Mutation of a nanobody against a Geodia barretti CARD domain-containing protein

Target, the CARD domain-containing protein from Geodia barretti (possibly a single domain of it): MSVEQRAFRRCHQVFHDGVDPSSLVPVLYSKSLLTPEEREKAIHSTATDRERIQAILTALERRISIEPRPFHVMLAALESEPALNAVGRKIKAIYDEERGMVTTPRQPLPHVQQPCRQRNWCWFL

Starting nanobody, numbered sequentially like the target: QVQLVESGGGLVQVGGSLRLSCVVSGSIFNDGYVGWYRQAPGKRREMVADINIVGRPSYAGSVKGRFTISRDNAKKTSYLQMNNVKPEDTGVYYCRLDYDDGYWGQGTQVTVSS

In silico complex, binder last:
Amino acid sequence: MSVEQRAFRRCHQVFHDGVDPSSLVPVLYSKSLLTPEEREKAIHSTATDRERIQAILTALERRISIEPRPFHVMLAALESEPALNAVGRKIKAIYDEERGMVTTPRQPLPHVQQPCRQRNWCWFL
Amino acid sequence: QVQLVESGGGLVQVGGSLRLSCVVSGSIFNDGYVGWYRQAPGKRREMVADINIVGRPSYAGSVKGRFTISRDNAKKTSYLQMNNVKPEDTGVYYCRLDYDDGYWGQGTQVTVSS
């Protein structure tokens, strides 16, 4: 499971607590994160807001389980929308925790030698 | 395979300017945040700035107003413009591509002298 998928699963409550589905759906649809069928399910006239959010989360999880990019497209879109920016920041914070980078990234030991044992990533070309 | 290469580090006088570059090999550059981090001797590595896939930056409070992060997706390159540098900006600067488990460069040294 990718870091992005792990972070997304932790964001369930952030979406339920902080998001109006009517604000979220157009943004996600414009970024091709929902199919027309998924959009229709998320705006269904008889669904509760909880059911609408859950439908959105299911659609997003389907995409994020395949590859990391949909998570980053989603997060950038949330951060760009004034009404969704606060939710975007909370999701970013969860993502940073999953990467093990809450405040400071880990540092290799000062005497760690032979960094070039792995292929050529030690070269600067 | 993805490799990140920082460049542009060196000696800079207090109040001066320096521009760091991070070139990323691989198309996944366009798919994740790029971040710049630094580590001073005896301190933990800290985030300095990051920039999302559409170019919206964010900054640590200690560098806001002095540093500018940017990215050029066509060149798969991120830049960190450091202006009005202070002694506390001394450290090894790392770029990171935030995609899956993340990819790190090997770092470039910045030393601020009076």

All structures and binding effects were predicted from computer models of the interface, and none was measured.

Step 1. Asp98→Ser in CDR3 made the modelled interaction much stronger and gave the first new lead. Asp98 had a salt bridge to target Arg99 and a backbone hydrogen bond to target His72, whereas serine hydrogen-bonded to that arginine. The nanobody shifted, bringing its Tyr33 against target Tyr95 and its Tyr99 against target Arg69, although other contacts lapsed. A small neutral side chain may have allowed better overall seating.

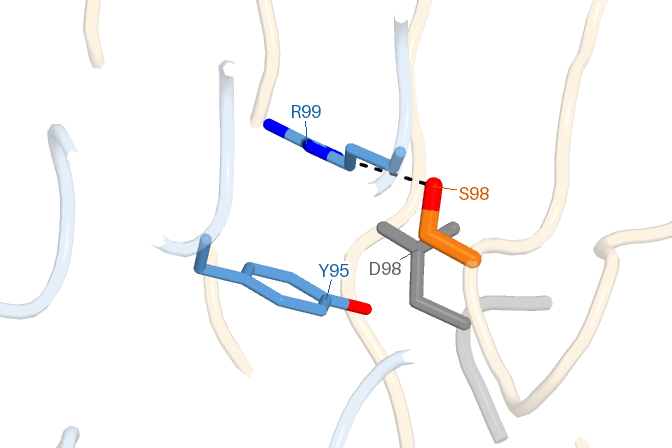
Asp98→Ser near target Tyr95 and Arg99, with the old side chain gray, the new one orange and target residues blue. Throughout, dashed lines are the polar contacts of just the one model drawn; the text follows the consensus of the predictions, so the two can differ.

Step 2. With Ile53→Trp + Ser58→Gln + Ser98→Ile + Asp101→Trp, predicted affinity fell sharply, and no reliable pose emerged. In the current lead, CDR2 Ile53 rested on target His72, Val73 and Ala76, while Ser58 and Asp101 only grazed the target. Crowding at 53 or loss of the Ser98 hydroxyl could have contributed, but the effects were inseparable.

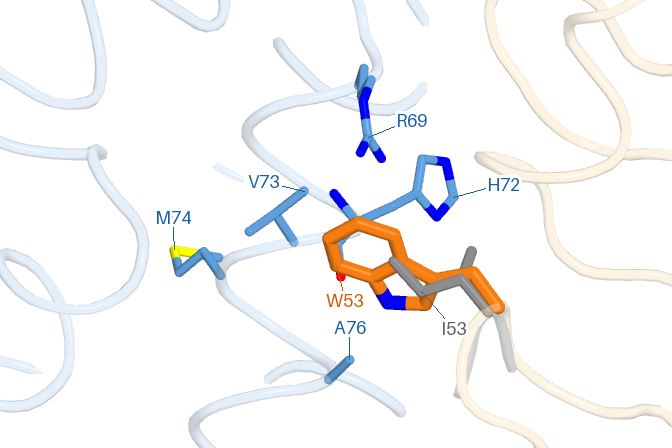
Ile53→Trp overlaid on the lead's pose, near target His72, Val73 and Ala76.

Step 3. Asn30→Tyr + Asn52→Lys + Ile53→Asn + Ser98→Leu was predicted to be severely damaging. The binding arrangement became uncertain. The mutations replaced two hydrogen-bonding side chains, Asn52 at target Glu79 and Ser98 at target Arg99, and made the hydrophobic Ile53 polar. None could be blamed individually.

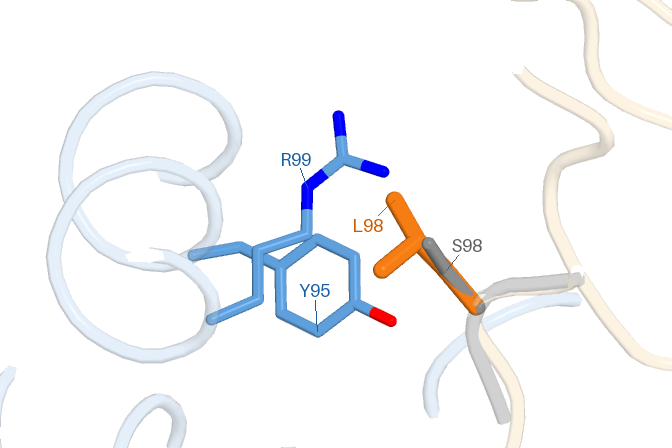
Ser98→Leu overlaid on the lead's pose, near target Tyr95 and Arg99.

Step 4. The Tyr33→Lys variant was predicted to bind far more weakly and could not be placed with confidence. This CDR1 tyrosine had lain against target His72, Leu75, Lys92 and Tyr95 and hydrogen-bonded to target Glu79. Lysine probably could not replace the ring's broad surface, and would bring positive charge near target Lys92.

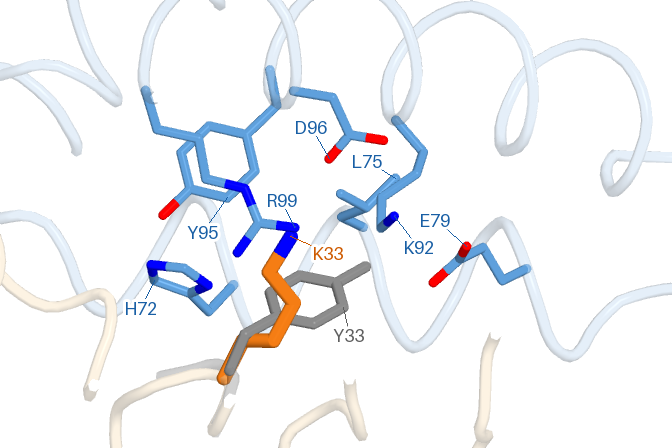
Tyr33→Lys overlaid on the lead's pose, among target His72, Leu75, Glu79, Lys92 and Tyr95.

Step 5. Asp50→Phe in CDR2 had a strongly negative predicted effect, leaving no dependable model of the complex. The aspartate had formed salt bridges with target Lys92 and Arg99. Those evidently outweighed any repulsion from target Asp96, and a bulky nonpolar ring could supply neither.

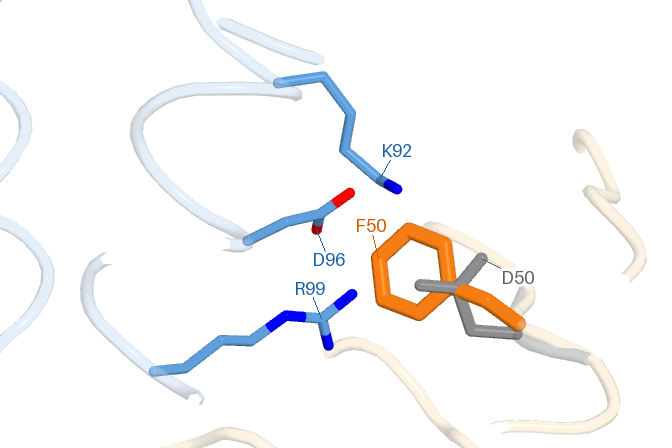
Asp50→Phe overlaid on the lead's pose, near target Lys92, Asp96 and Arg99.

Step 6. Predicted affinity dropped steeply with Ser58→Arg, and the pose was unresolved. Ser58 in CDR2 had made only marginal contact with target Lys92, so lost contacts explained little. A long cationic side chain may have been unwelcome beside that lysine.

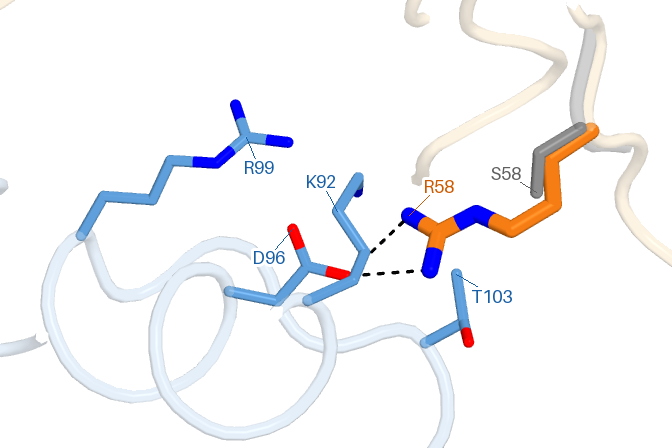
Ser58→Arg near target Lys92, Asp96 and Arg99.

Step 7. Asp31→Ser + Arg56→Ser + Ser98→Asp + Asp100→Gly strengthened the modelled interaction, and the variant became the current lead. At target Arg69, CDR1 Ser31 replaced a salt bridge with a hydrogen bond. Ser56 in CDR2 gave up the arginine's contact with target Glu79, and Asp98 restored its original bonds. Gly100 in CDR3 kept the backbone hydrogen bond to target Glu4 without placing a negative charge beside it. Relief of that repulsion was a plausible benefit, though the pose also shifted and no mutation was isolated.

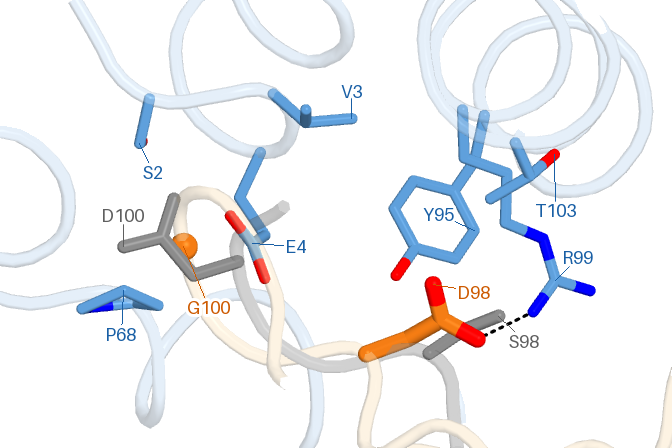
Ser98→Asp + Asp100→Gly near target Glu4, Pro68, Tyr95 and Arg99.

Step 8. Gly32→Arg was predicted to bind more weakly. The CDR1 glycine had scarcely reached target His72, whereas the arginine lay near target Arg69 in a different pose. Added bulk and like-charge repulsion may both have disfavored it.

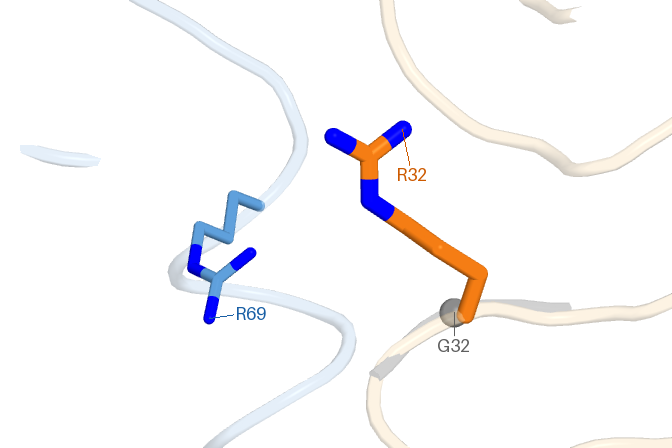
Gly32→Arg near target Arg69, with the earlier binder overlaid on the new pose.

Step 9. Predicted affinity rose when Asp98→Ser was applied to the current lead, and the mutation was carried forward. A hydrogen bond again replaced the salt bridge to target Arg99. After a shift in pose, framework Tyr37 and Met47 met target Met101, and the nanobody's Arg96 bonded to the backbone of target Arg99, while contacts with target Thr103 were lost. Serine had now outperformed aspartate in two backgrounds, suggesting that step 7 had gained despite its Asp98.

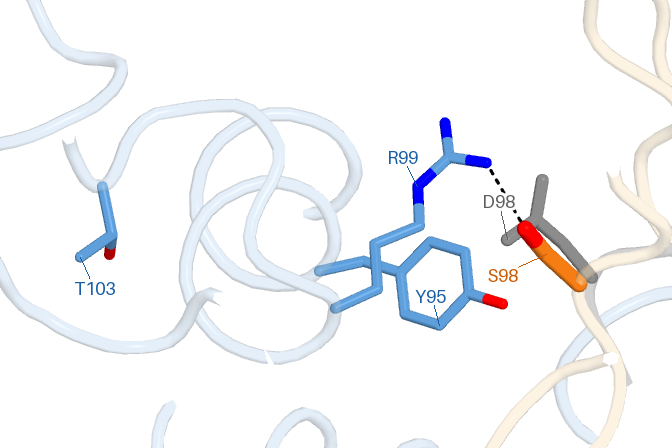
Asp98→Ser near target Tyr95, Arg99 and Thr103.

Step 10. The modelled interaction weakened with Tyr99→Phe in CDR3. Both rings contacted target Pro68, Arg69 and His72, but the pose moved, separating nanobody Ser31 from close packing on target Arg69 and Tyr37 and Met47 from target Met101. The hydroxyl had no identified bond, so its apparent value remained unexplained.

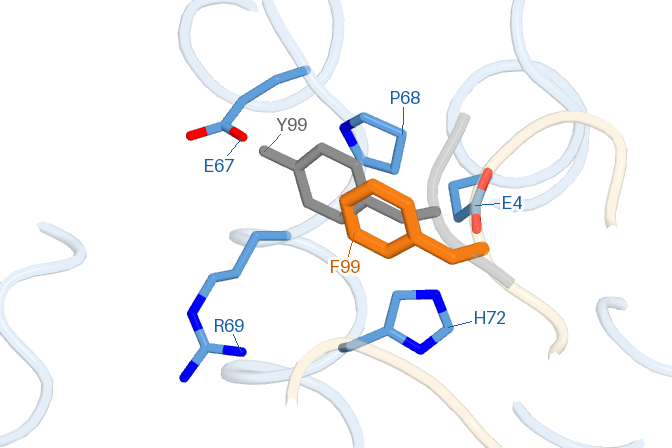
Tyr99→Phe near target Pro68, Arg69 and His72.

Step 11. Ser31→Asn + Tyr33→Phe + Asp50→Ser + Ser98→Thr greatly lowered predicted affinity and yielded no trustworthy pose. Although modest in size, these changes removed both the Tyr33 hydroxyl that bonded to target Glu79 and the Asp50 charge that paired with target Lys92 and Arg99. Either loss might have mattered, as might the other two mutations.

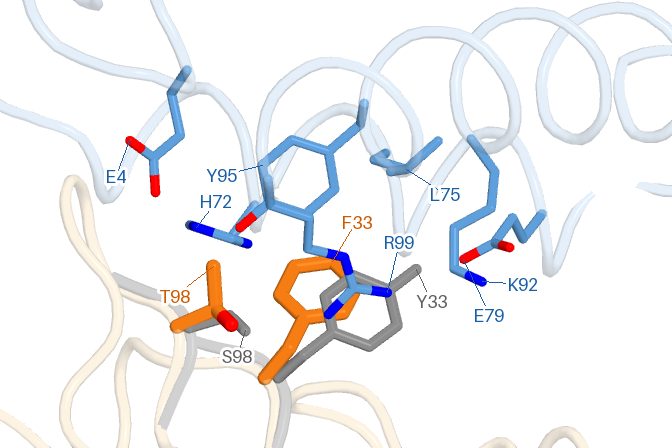
Tyr33→Phe + Ser98→Thr overlaid on the lead's pose, near target Glu79, Lys92, Tyr95 and Arg99.

Step 12. For Tyr33→Trp, the predicted effect was strongly negative. Tryptophan still contacted target Leu75 and Lys92 and gained a hydrogen bond to target His72, but lost target Tyr95, Arg99 and Glu79. As the pose shifted, nanobody Asn52 also lost its bond to target Glu79. The site appeared to need tyrosine's shape and hydroxyl rather than just an aromatic ring.

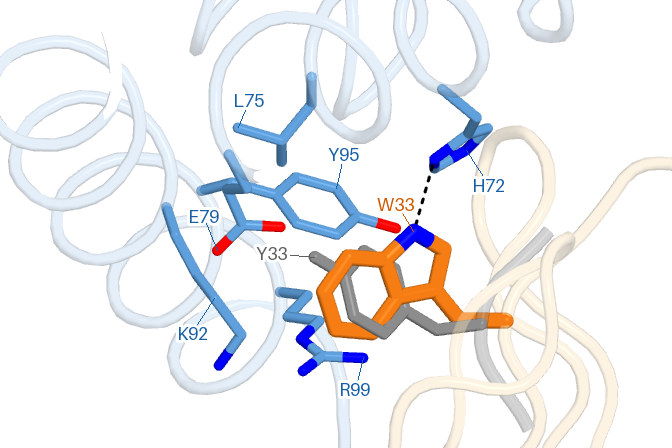
Tyr33→Trp among target His72, Leu75, Glu79, Lys92 and Tyr95.

Step 13. Tyr33→Glu + Asn52→Arg + Tyr99→Lys + Gly100→Ser left the modelled interaction far weaker, with its geometry in doubt. Both interface tyrosines gave way to flexible charged residues, and both side chains that had bonded to target Glu79 were replaced. The loss of aromatic packing was a likely but unseparated contributor.

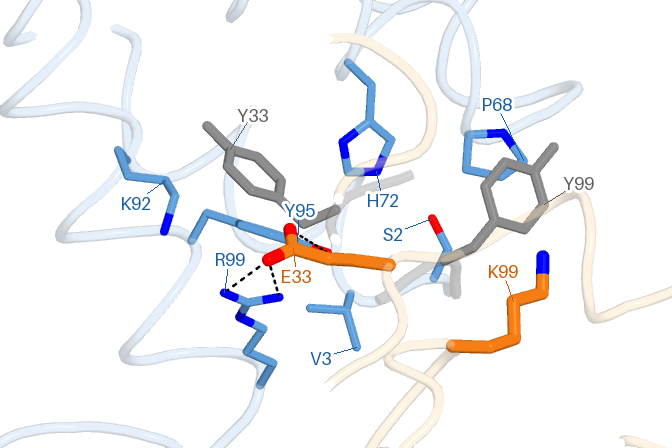
Tyr33→Glu + Tyr99→Lys near target Pro68, His72, Lys92 and Tyr95.

Step 14. Gly100→Pro was predicted to be highly damaging, and no convincing complex was obtained. Glycine had bonded to target Glu4 through its backbone. Proline lacks a backbone NH and restricts loop geometry, either of which could have disrupted that bond.

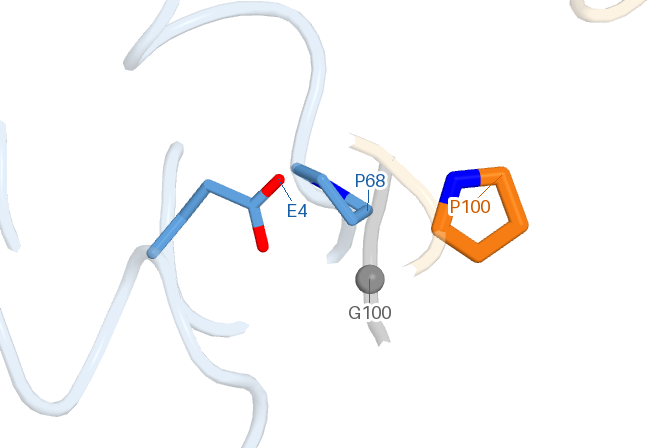
Gly100→Pro overlaid on the lead's pose, near target Glu4 and Pro68.

Step 15. Ser98→Arg caused a large fall in predicted affinity. The hydrogen bond to target Arg99 was replaced by two nearby positive charges, and the nanobody adopted a different pose. Together with the aspartate results, this suggested that the position preferred a small, uncharged polar residue.

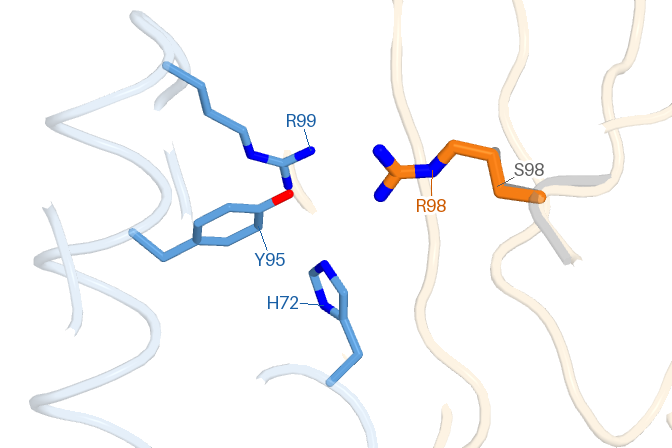
Ser98→Arg near target His72, Tyr95 and Arg99, with the earlier binder overlaid on the new pose.

Step 16. The Asn30→Trp + Asp50→Trp + Asn52→Ile + Arg96→Trp variant was predicted to bind much more weakly and lacked a well-defined pose. The original residues had made polar contacts with target Arg69, Lys92, Glu79 and Arg99. Large hydrophobic replacements probably suited this charged surface poorly, though their separate effects were unknown.

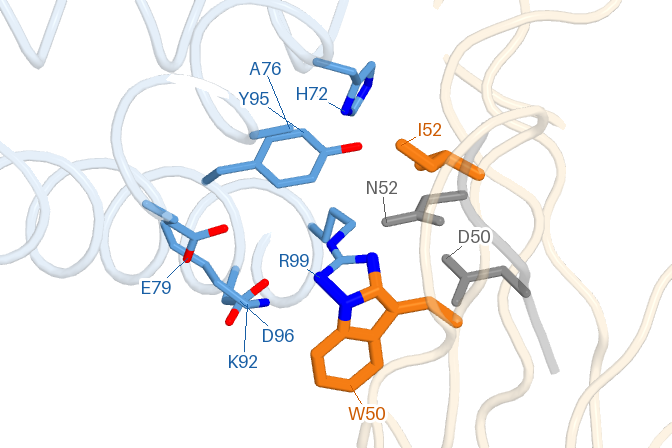
Asp50→Trp + Asn52→Ile near target Glu79, Lys92, Asp96 and Arg99.

Step 17. Under Gly32→Ala + Tyr33→Leu + Ile53→Val + Gly100→Arg, the modelled interaction became much weaker. The nanobody bound differently in the model, with Leu33 on target Arg9 and Arg100 salt-bridged to target Asp17, while Ala32 and Val53 had no stable partners. These new contacts apparently did not compensate for those Tyr33 and Ile53 had made.

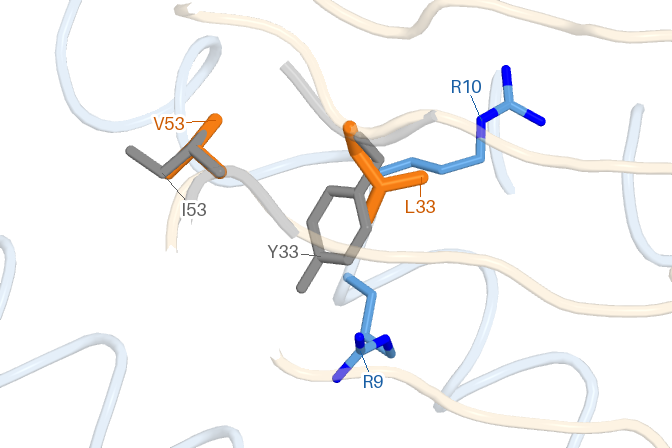
Tyr33→Leu + Ile53→Val with target Arg9 and Arg10, the earlier binder overlaid on the new pose.

Step 18. Gly32→His sharply reduced predicted affinity, and the placement was unreliable. With only a glancing contact to target His72 at stake, the result suggested, as had arginine, that this position lacked room or needed glycine's backbone flexibility.

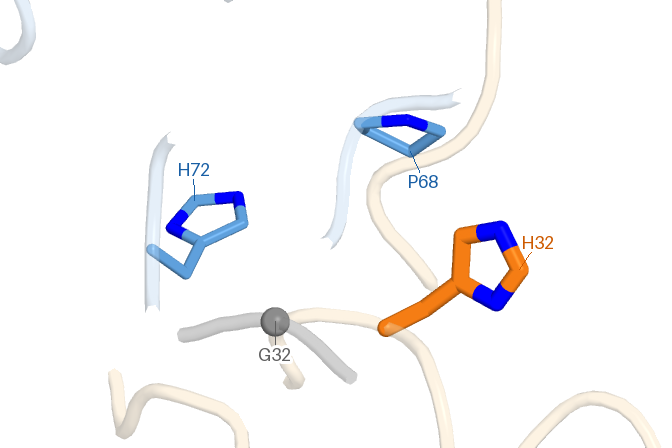
Gly32→His near target Pro68 and His72.

Step 19. Ser31→Asp was predicted to be tolerated, with essentially no change, and the current lead was kept. Aspartate restored the salt bridge to target Arg69. The backbone of that arginine gained a hydrogen bond from nanobody Tyr99, while nanobody Asn30 lost its bond to the same residue. These exchanges seemed to balance.

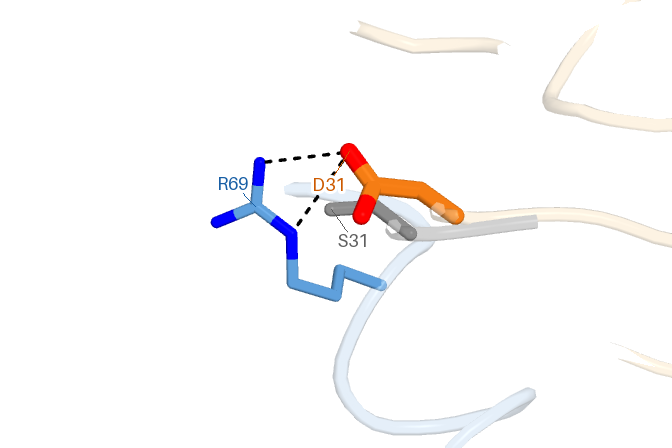
Ser31→Asp beside target Arg69.

The best design overall was that of step 9, carrying Asp31→Ser + Arg56→Ser + Asp98→Ser + Asp100→Gly. It had a confidently modelled interface and was predicted to bind much more tightly than the starting nanobody.

Final nanobody: QVQLVESGGGLVQVGGSLRLSCVVSGSIFNSGYVGWYRQAPGKRREMVADINIVGSPSYAGSVKGRFTISRDNAKKTSYLQMNNVKPEDTGVYYCRLSYGDGYWGQGTQVTVSS

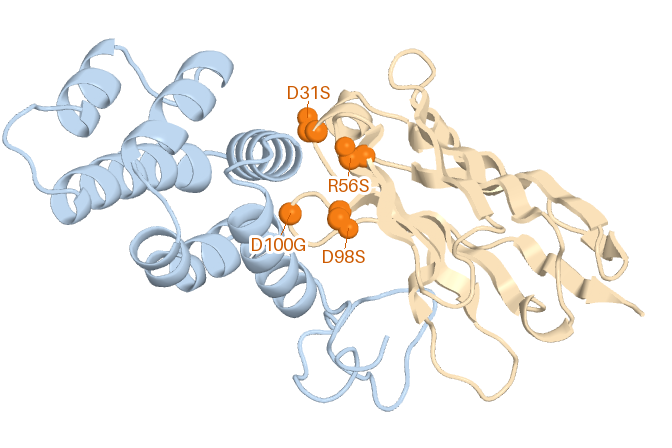
The final complex, with the target pale blue, the nanobody pale orange and side chains that differ from the start shown as orange spheres.

Against this target, the predictions favored tyrosine at nanobody position 33, packed among target Leu75, Lys92, Tyr95 and Arg99 and bonded to target Glu79. They also favored an acidic residue at 50 facing target Lys92 and Arg99, a small neutral hydrogen-bonding serine at 98, and tyrosine at 99 over target Pro68, Arg69 and His72. Glycine suited 32, and at 100 it allowed a backbone bond to target Glu4 without a competing charge. Either serine or aspartate served at 31. Nanobody Asn52 at target Glu79, Ile53 on target His72, Val73 and Ala76, and Arg96 at target Arg99 supported the modelled interface but were never mutated alone.

The predictions disfavored replacing either of these tyrosines, large side chains at 32, a nonpolar ring at 50, proline at 100, and arginine at 58 or 98 near the target's basic residues. Overall, they favored preserving the aromatic contacts and the Asp50 salt bridges, with small residues around them.